The target is a tyrosine specific protein phosphatases domain-containing protein from Caulobacteraceae.

Target sequence: MLIRNLLTAACAAAVLAAPAVQARTAPAQVTDASVVLKDGSYKVSWKTSRPGAPVDLYVAGSPSAPLKAMRKLADNDTDGVASVTAAQAGAARPYFYVVADGAKTGLRTATRVVPLEGAANFRDLGGYAAAGGKHVRWGQVFRSNGLSTLTDADYKTVGDLDVRLVCDLRTDQERKTQPTVWRGGKAVPVFLNSPKAGLDMDMRALFGNGPPTPQAVRANFIGFYKMMPDVYAGEYKAMFEKLVAGDAPMLVHCSAGKDRTGVASALILTALGVPRASVSADYAMSETLLDTESARRAMAAGAKSDDPNMAMFAKLPPEITRVLMRTEPAYVEAALEAIEQKYGSVEAYLDKVLGVDAKDLATLRARYLE

Starting minibinder: SREYLKREASLLSDESKDDLNFLISVALGKTLDDGDFKGFTEDELDDVAIMIDALQNKKSKKKFFSAFKDFVFQLF

Predicted starting complex, target first:
């Protein structure tokens, strides 16, 4: 009896040692990374799966630079934040890489907003968590408002992005009145201009019968969003054909860069497997990036105009025009919901309407995820 | 004056009367009762005069609504 108890105790001790060894060897992972430019310095921030885990910080001027081509900025940083001057970054648009000690992979990050003097709402679609535990590549797909007023400084900044293709979702009339005259960079990008003469939005359908209310105009504007996937299917099909072909970096834009471009961007991010919440959040970012001051300046310029028609239009009630200027998540959600109701899923719409089949979807994910 | 604008509005085609009612409702937030401009301010009557002038013929109406659509499209 005593001998059997001693053998049982020895077996129990061996079992307890195994779990501790496994726990010791698991490396931390970088789970989140971001950067903002403030006062001439890049503030890089990250989170790790174990708080306070040491990371290394790297920088390059290219979004796809391999680690051996990157420059190390910090070793074993535990603070979850680092400040990097423009001189230390050593590139016009730096791309950072944050990797925890012992981990095989880290996360890349860059400033999302590209600030310009003559355009707004200009940003990179990179960095979002996506299909297969991957992230959207930085520096591949950009979105913005119209480009007709870019300054020489802006063309230098955009030239550093190496934009190869501009997907212009505007009508022929919009391009005629506010033409893009590309003046910068080593090479002129290829322009993919929407061939549609114009969606003739019915002003009566938008504003309704009788005095408009914000609620009624909002409902009608949501109705417009529900139609956009079918109305702009040709334009979105052409854009996706170029993306599948690898024609990047690509810039997609319309006039404000919020509605036609917002649905285009939502379709791209959804195709890459970005969760709906992140897709809607990217759409909503246009509200803060489109300075409402620009819309107020347009209204004020109309009021000053010698053209009596423009002076009258500037008197439209601000509570009504505000509905049209906002990027409520409900607007883009209405477009995506209408797709789901009509086609069963966004993937089915991409295949049946845009010609982006399962093979093309895999190609997109291979090209634009990392 | 209100009486002058009422007379001028009454001379519009039925289609242009509907267009006038639409413009008054959108721009001024008002409903027009039988061409009666009671309760309109002087600034509102000036706007109504601009609307009626634009609705006088097919060419001026087309130009006006094209400009209106372009202005609204700048908002989105």
């Amino acid at each position: 009896m005593l001998i059997r108890n001693l053998l049982t105790a020895a077996c129990a001790a061996a079992v307890l040692a195994a779990p501790a060894v496994q726990a010791r060897t698991a490396p931390a992972q970088v789970t989140d990374a971001s950067v903002v430019l403030k006062d001439g310095s890049y503030k890089v921030s990250w989170k790790t799966s174990r708080p306070g885990a040491p990371v290394d910080l790297y920088v390059a001027g290219s979004p796809s630079a391999p680690l051996k081509a990157m420059r190390k900025l910090a070793d074993n940083d535990t603070d979850g934040v680092a400040s990097v001057t423009a001189a230390q970054a050593g590139a016009a648009r730096p791309y950072f890489y944050v990797v925890a000690d012992g981990a095989k992979t880290g996360l890349r990050t860059a400033t999302r907003v590209v600030p310009l003097e003559g355009a707004a709402n200009f940003r990179d679609l990179g960095g979002y968590a996506a299909a297969g535990g991957k992230h959207v590549r930085w520096g591949q797909v950009f979105r913005s408002n119209g480009l007709s007023t870019l300054t020489d400084a802006d063309y230098k900044t955009v030239g550093d992005l190496d934009v190869r293709l501009v997907c212009d979702l505007r009508t022929d009339q919009e391009r005629k009145t506010q033409p893009t005259v590309w003046r910068g960079g080593k090479a002129v990008p290829v322009f993919l201009n929407s061939p549609k003469a114009g969606l003739d939005m019915d002003m009566r359908a938008l504003f309704g019968n009788g005095p408009p209310t914000p609620q009624a105009v909002r409902a009608n504007f949501i109705g417009f969003y529900k139609m956009m996937p079918d109305v702009y299917a040709g334009e979105y099909k052409a854009m996706f054909e170029k993306l599948v072909a690898g024609d990047a970096p690509m810039l997609v834009h319309c006039s404000a860069g919020k509605d036609r471009t917002g649905v285009a961007s939502a379709l791209i991010l959804t195709a890459l497997g970005v969760p709906r919440a992140s897709v809607s959040a990217d759409y909503a970012m246009s509200e803060t990036l489109l300075d409402t001051e620009s819309a107020r300046r347009a209204m004020a310029a109309g009021a000053k105009s010698d053209d009596p028609n423009m002076a009258m239009f500037a008197k439209l009630p601000p509570e009504i025009t505000r509905v049209l200027m906002r990027t409520e998540p409900a607007y883009v959600e209405a477009a995506l919901e209408a797709i789901e109701q009509k086609y069963g899923s966004v993937e089915a719409y991409l295949d049946k309407v845009l010609g982006v089949d399962a093979k093309d979807l895999a190609t997109l994910r291979a090209r634009y995820l990392e | 004056s209100r009486e002058y604008l009422k007379r001028e509005a009454s001379l519009l085609s039925d289609e242009s009367k509907d267009d006038l009612n639409f413009l008054i409702s959108v721009a001024l937030g008002k409903t027009l009762d039988d061409g009666d401009f009671k309760g309109f301010t002087e600034d509102e009557l000036d706007d109504v005069a601009i609307m009626i002038d634009a609705l006088q013929n097919k060419k001026s109406k087309k130009k006006f609504f094209s400009a209106f659509k372009d202005f609204v499209f700048q908002l989105f």

All structures and effects on binding described here are computed predictions, not laboratory measurements.

## Step 1: Ala27→Val

Ala27, in the binder's second helix, only grazes target Lys315, Leu316 and Pro317. Mutating it to valine is predicted to strengthen binding, and this design becomes the running best. Val27 rests against target Met312, so its extra methyl groups probably reach a nonpolar surface that alanine cannot.

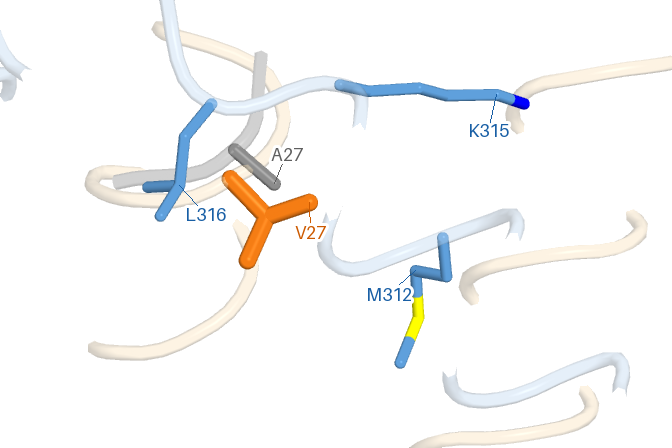
Ala27→Val, with the old side chain gray, the new one orange, and target Met312, Lys315 and Leu316 blue. Dashes in these pictures mark polar contacts in a single prediction; only those that persist from model to model count as bonds in the text.

## Step 2: Asp18→Lys, Val26→Glu, Phe71→Met

In binder helix 2, Asp18 makes a backbone hydrogen bond with target Arg204, and Val26 touches target Phe207. In helix 4, Phe71 meets target Met299, Phe313, Ala314 and Leu316. With all three mutated, the modelled interface deteriorates sharply, and the set is dropped. The binder cannot be placed reliably. A charge beside Phe207 is a plausible cause, but no mutation is isolated.

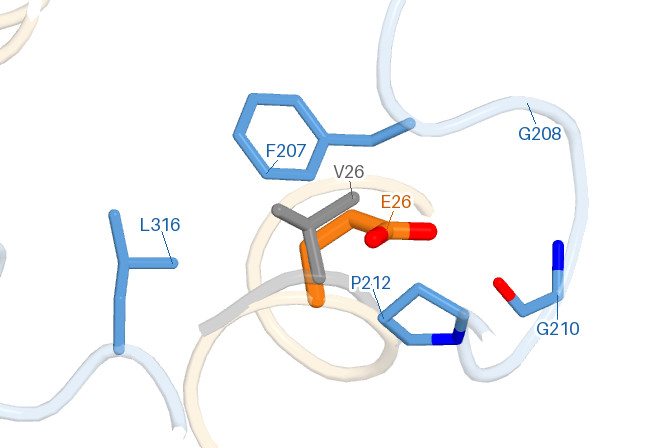
Val26→Glu near target Phe207, Pro212 and Leu316.

## Step 3: Phe22→Gln

Phe22, in helix 2, lies against target Met203, Arg204 and Phe207. Glutamine reduces predicted binding, so phenylalanine stays. Gln22 keeps Arg204 and hydrogen-bonds to the target's Gly208 backbone, but leaves both hydrophobic partners, and binder Phe68 also loses Phe207. The polar bond apparently cannot repay the lost packing.

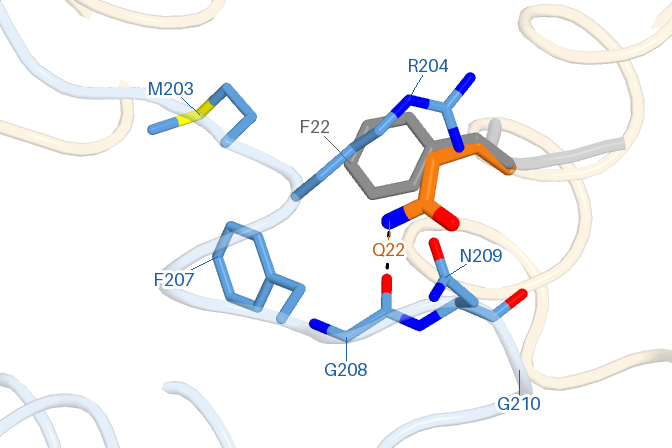
Phe22→Gln beside target Met203, Arg204, Phe207 and Gly208.

## Step 4: Ala67→Glu

Ala67, in helix 4, touches target Phe313. With glutamate, the modelled interaction gets stronger, and the mutation is kept. Glu67 retains Phe313, reaches target Met310 and hydrogen-bonds to target Asn309. Its longer stem and polar tip seem to outweigh the nearby negative charge of target Asp307.

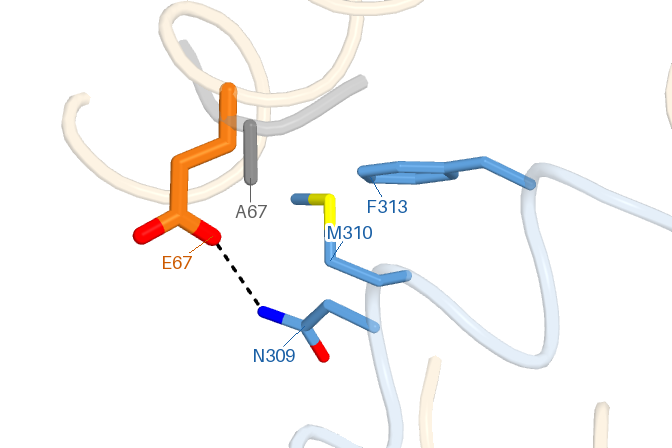
Ala67→Glu with target Asn309, Met310 and Phe313.

## Step 5: Asp47→Asn, Phe68→Gln, Lys69→Tyr

Asp47, in helix 3, touches target Met312 and forms a salt bridge with target Lys315. In helix 4, Phe68 contacts target Met203, Phe207, Phe313 and Leu316, while Lys69 meets target Leu199 and Met203. The combination is predicted to weaken binding greatly and is discarded. No dependable arrangement emerges. Losing the central Phe68 ring is a likely contributor, though the three effects cannot be separated.

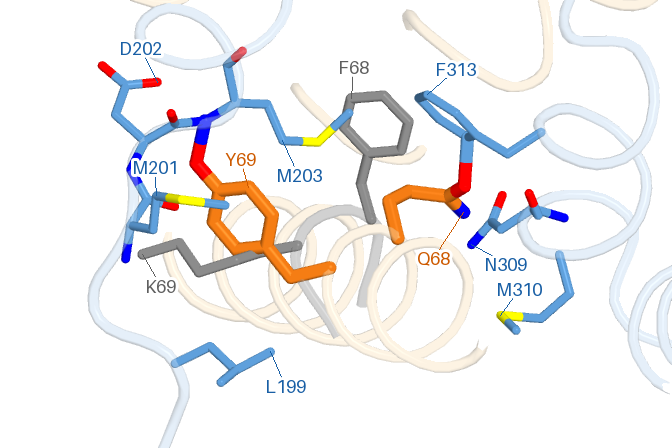
Phe68→Gln and Lys69→Tyr among target Leu199, Met203 and Phe313.

## Step 6: Gly29→Tyr

Gly29, in a binder loop, just brushes target Pro211. Predicted binding is severely reduced with tyrosine, and glycine remains. The binder's position becomes uncertain, so contacts offer no explanation. The loop may need glycine's unusual backbone angles, or lack room for a ring.

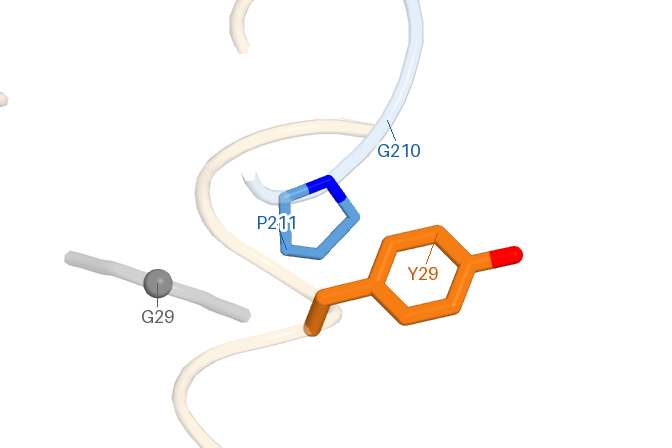
Gly29→Tyr, overlaid on the earlier design's pose, near target Gly210 and Pro211.

## Step 7: Phe71→Ile

Binder Phe71, which touches target Met299, Phe313, Ala314 and Leu316, now changes alone. The modelled interaction gets weaker, and the running best stands. Ile71 contacts only target Met310 and Phe313, and binder Glu67 loses its packing against both. A short, branched side chain probably cannot span the surface that a flat ring covers.

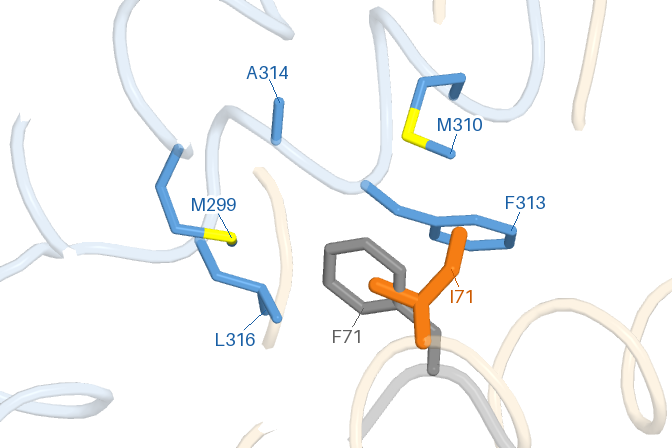
Phe71→Ile among target Met299, Met310, Phe313, Ala314 and Leu316.

## Step 8: Ser25→Gln

Ser25, in helix 2, sits against the target loop at Gly210 and Pro211. Glutamine leaves predicted binding essentially unchanged and is not adopted. It keeps both contacts and adds a hydrogen bond to the Gly210 backbone, which may merely replace one with water.

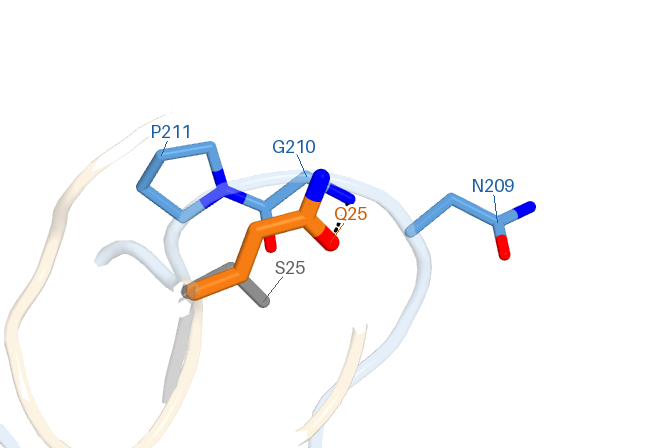
Ser25→Gln beside target Asn209, Gly210 and Pro211.

## Step 9: Ser25→Asn, Asp47→Ser, Ile50→Leu

Binder Ser25 touches target Gly210 and Pro211. In helix 3, Asp47 meets target Met312 and Lys315, and Ile50 meets target Pro308 and Met312. The modelled interface improves, and all three mutations join the running best.

Each new residue keeps those partners, but Ser47 hydrogen-bonds to Lys315, while binder Asp43 takes over the salt bridge. Binder Val27 also gains target Leu316. Helix 3 may settle more favorably, although no single mutation can claim the credit.

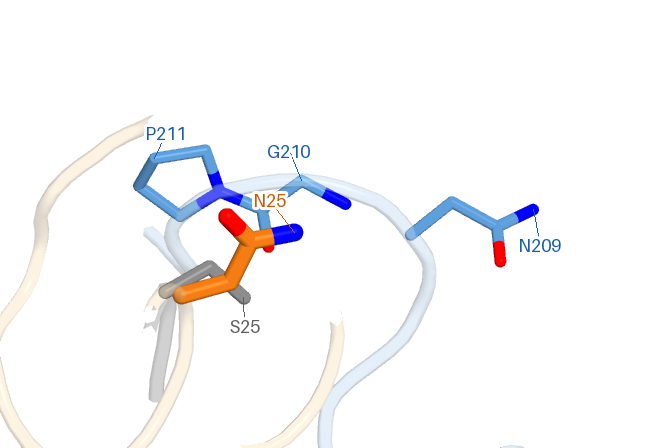
Ser25→Asn with target Asn209, Gly210 and Pro211.

## Step 10: Phe64→Tyr

Phe64, in helix 4, nestles against target Asn309, Met312 and Phe313. Adding a hydroxyl is predicted to weaken binding, so the mutation is dropped. Tyr64 has the same partners, and its contacts do not explain the result. Burying the hydroxyl may be costly, or may nudge the binder, since Val27 loses target Leu316.

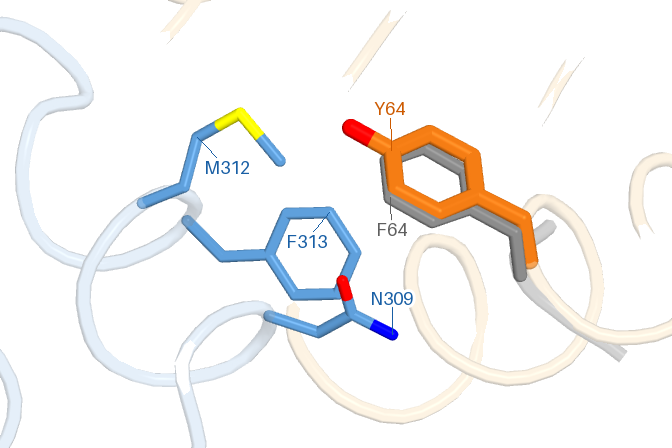
Phe64→Tyr against target Asn309, Met312 and Phe313.

## Step 11: Asp70→Ala

Asp70, in helix 4, hydrogen-bonds to target Gln173. Predicted binding is about the same with alanine, and aspartate stays. Ala70 has no consistent target partner, suggesting that the bond contributes little.

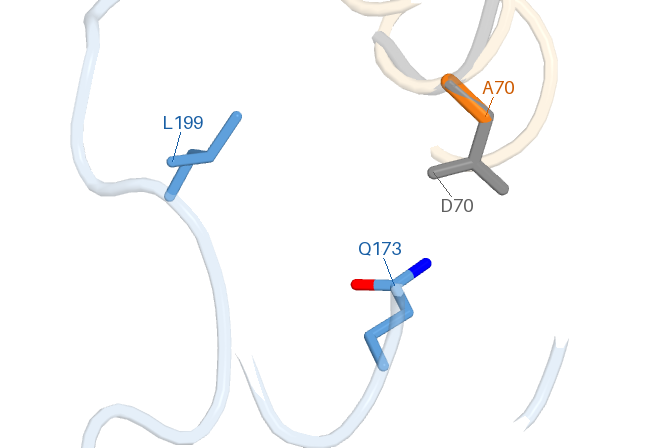
Asp70→Ala near target Gln173 and Leu199.

## Step 12: Asp19→Glu, Phe64→Tyr, Phe73→Tyr

Asp19, in helix 2, forms a salt bridge with target Arg204. In helix 4, Phe64 touches target Asn309, Met312 and Phe313, and Phe73 touches target Leu199. The modelled interface deteriorates, and none of the mutations is kept.

Glu19 scarcely reaches Arg204, which pairs with binder Asp18 instead. Tyr64 keeps its partners, while Tyr73 hydrogen-bonds to the target backbone at Leu199 and Met201. Tyr64, already unfavorable alone, could account for the decline.

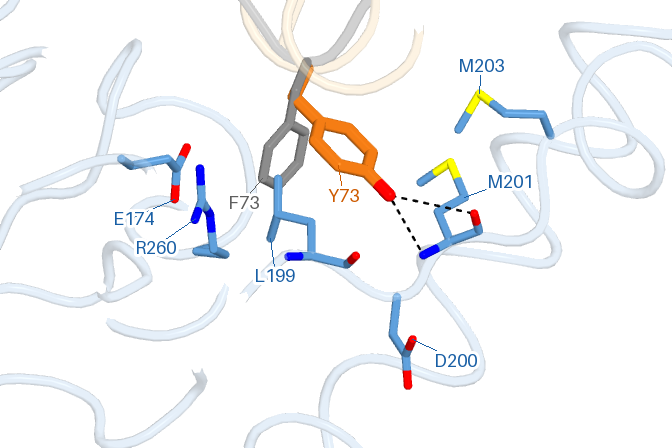
Phe73→Tyr beside target Leu199, Met201 and Met203.

## Step 13: Phe73→Ile

Binder Phe73 leans on target Leu199. With isoleucine, the modelled interaction holds roughly steady, and the running best is retained. Ile73 still touches Leu199, so this contact apparently needs no ring.

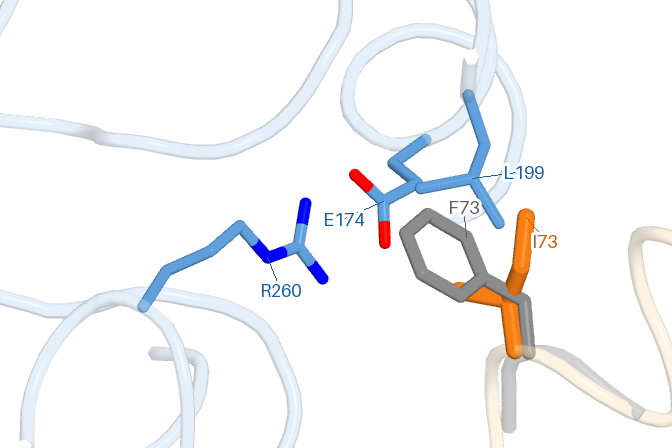
Phe73→Ile near target Glu174, Leu199 and Arg260.

## Step 14: Phe71→Tyr

In the running best, Phe71 contacts target Phe313 and Ala314. Tyrosine leaves predicted binding about unchanged and is not carried forward. Tyr71 keeps both partners and adds target Met299, consistent with a site that suits a ring and tolerates a hydroxyl.

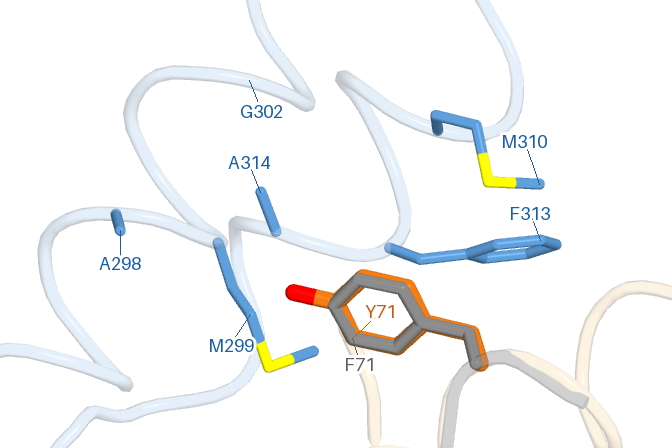
Phe71→Tyr among target Met299, Phe313 and Ala314.

## Step 15: Asp70→Glu

This mutation lengthens binder Asp70, the hydrogen-bond partner of target Gln173. The modelled interaction is much the same, so Asp70 remains. Glu70 bonds to target Thr177 instead, again suggesting that the polar partner here matters little.

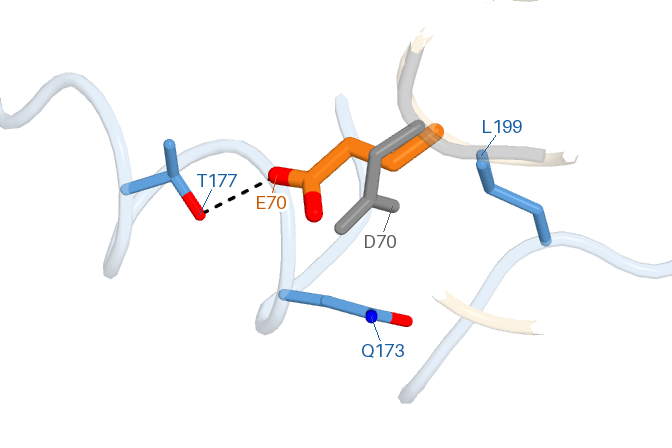
Asp70→Glu with target Gln173, Thr177 and Leu199.

## Step 16: Phe71→Leu

Leucine replaces binder Phe71, which rests on target Phe313 and Ala314. Predicted binding is reduced, and phenylalanine stays. Leu71 keeps Phe313 but trades Ala314 for target Asn309 and Met310, while binder Phe64 loses Phe313. As with isoleucine, hydrophobicity without a ring seems insufficient.

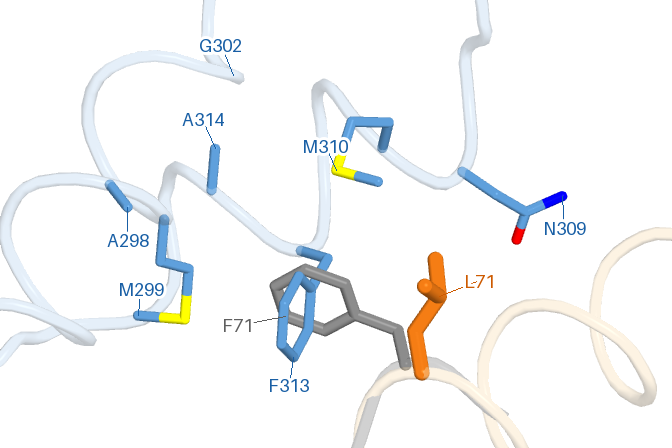
Phe71→Leu among target Asn309, Met310, Phe313 and Ala314.

## What the predictions favor

The overall best is the design from step 9, carrying Ser25→Asn, Ala27→Val, Asp47→Ser, Ile50→Leu and Ala67→Glu. Its interface is modelled with confidence, and its predicted binding is greatly improved over the start.

Final sequence: SREYLKREASLLSDESKDDLNFLINVVLGKTLDDGDFKGFTEDELDSVALMIDALQNKKSKKKFFSEFKDFVFQLF

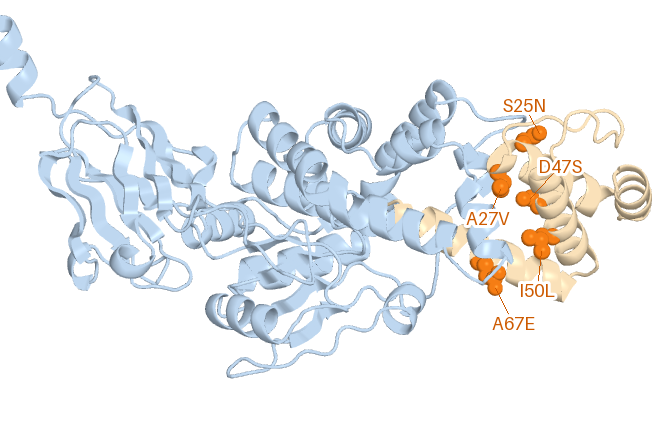
The final complex, with the target pale blue, the binder pale orange and the mutated side chains as orange spheres.

The predictions favor a hydrophobic binder face covering target Met203, Phe207, Met312 and Phe313. Single mutations support phenylalanine at binder positions 22 and 64, an aromatic ring at 71, and valine at 27 and glutamate at 67 over alanine. Binder Val26, Met51, Phe68, Val72, Leu75 and Phe76 extend the nonpolar surface, though none is tested alone.

Around this core, binder Asp19 and Asp43 pair with target Arg204 and Lys315, and binder Asn25, Ser47 and Leu50 are favored as a group. Binder position 70 accepts alanine or either acid, and 73 accepts isoleucine.

The predictions argue against a bulky replacement for binder Gly29, a hydroxyl at 64, branched aliphatic side chains at 71, and trading hydrophobic packing around target Phe207 for polar groups, even when a new hydrogen bond appears.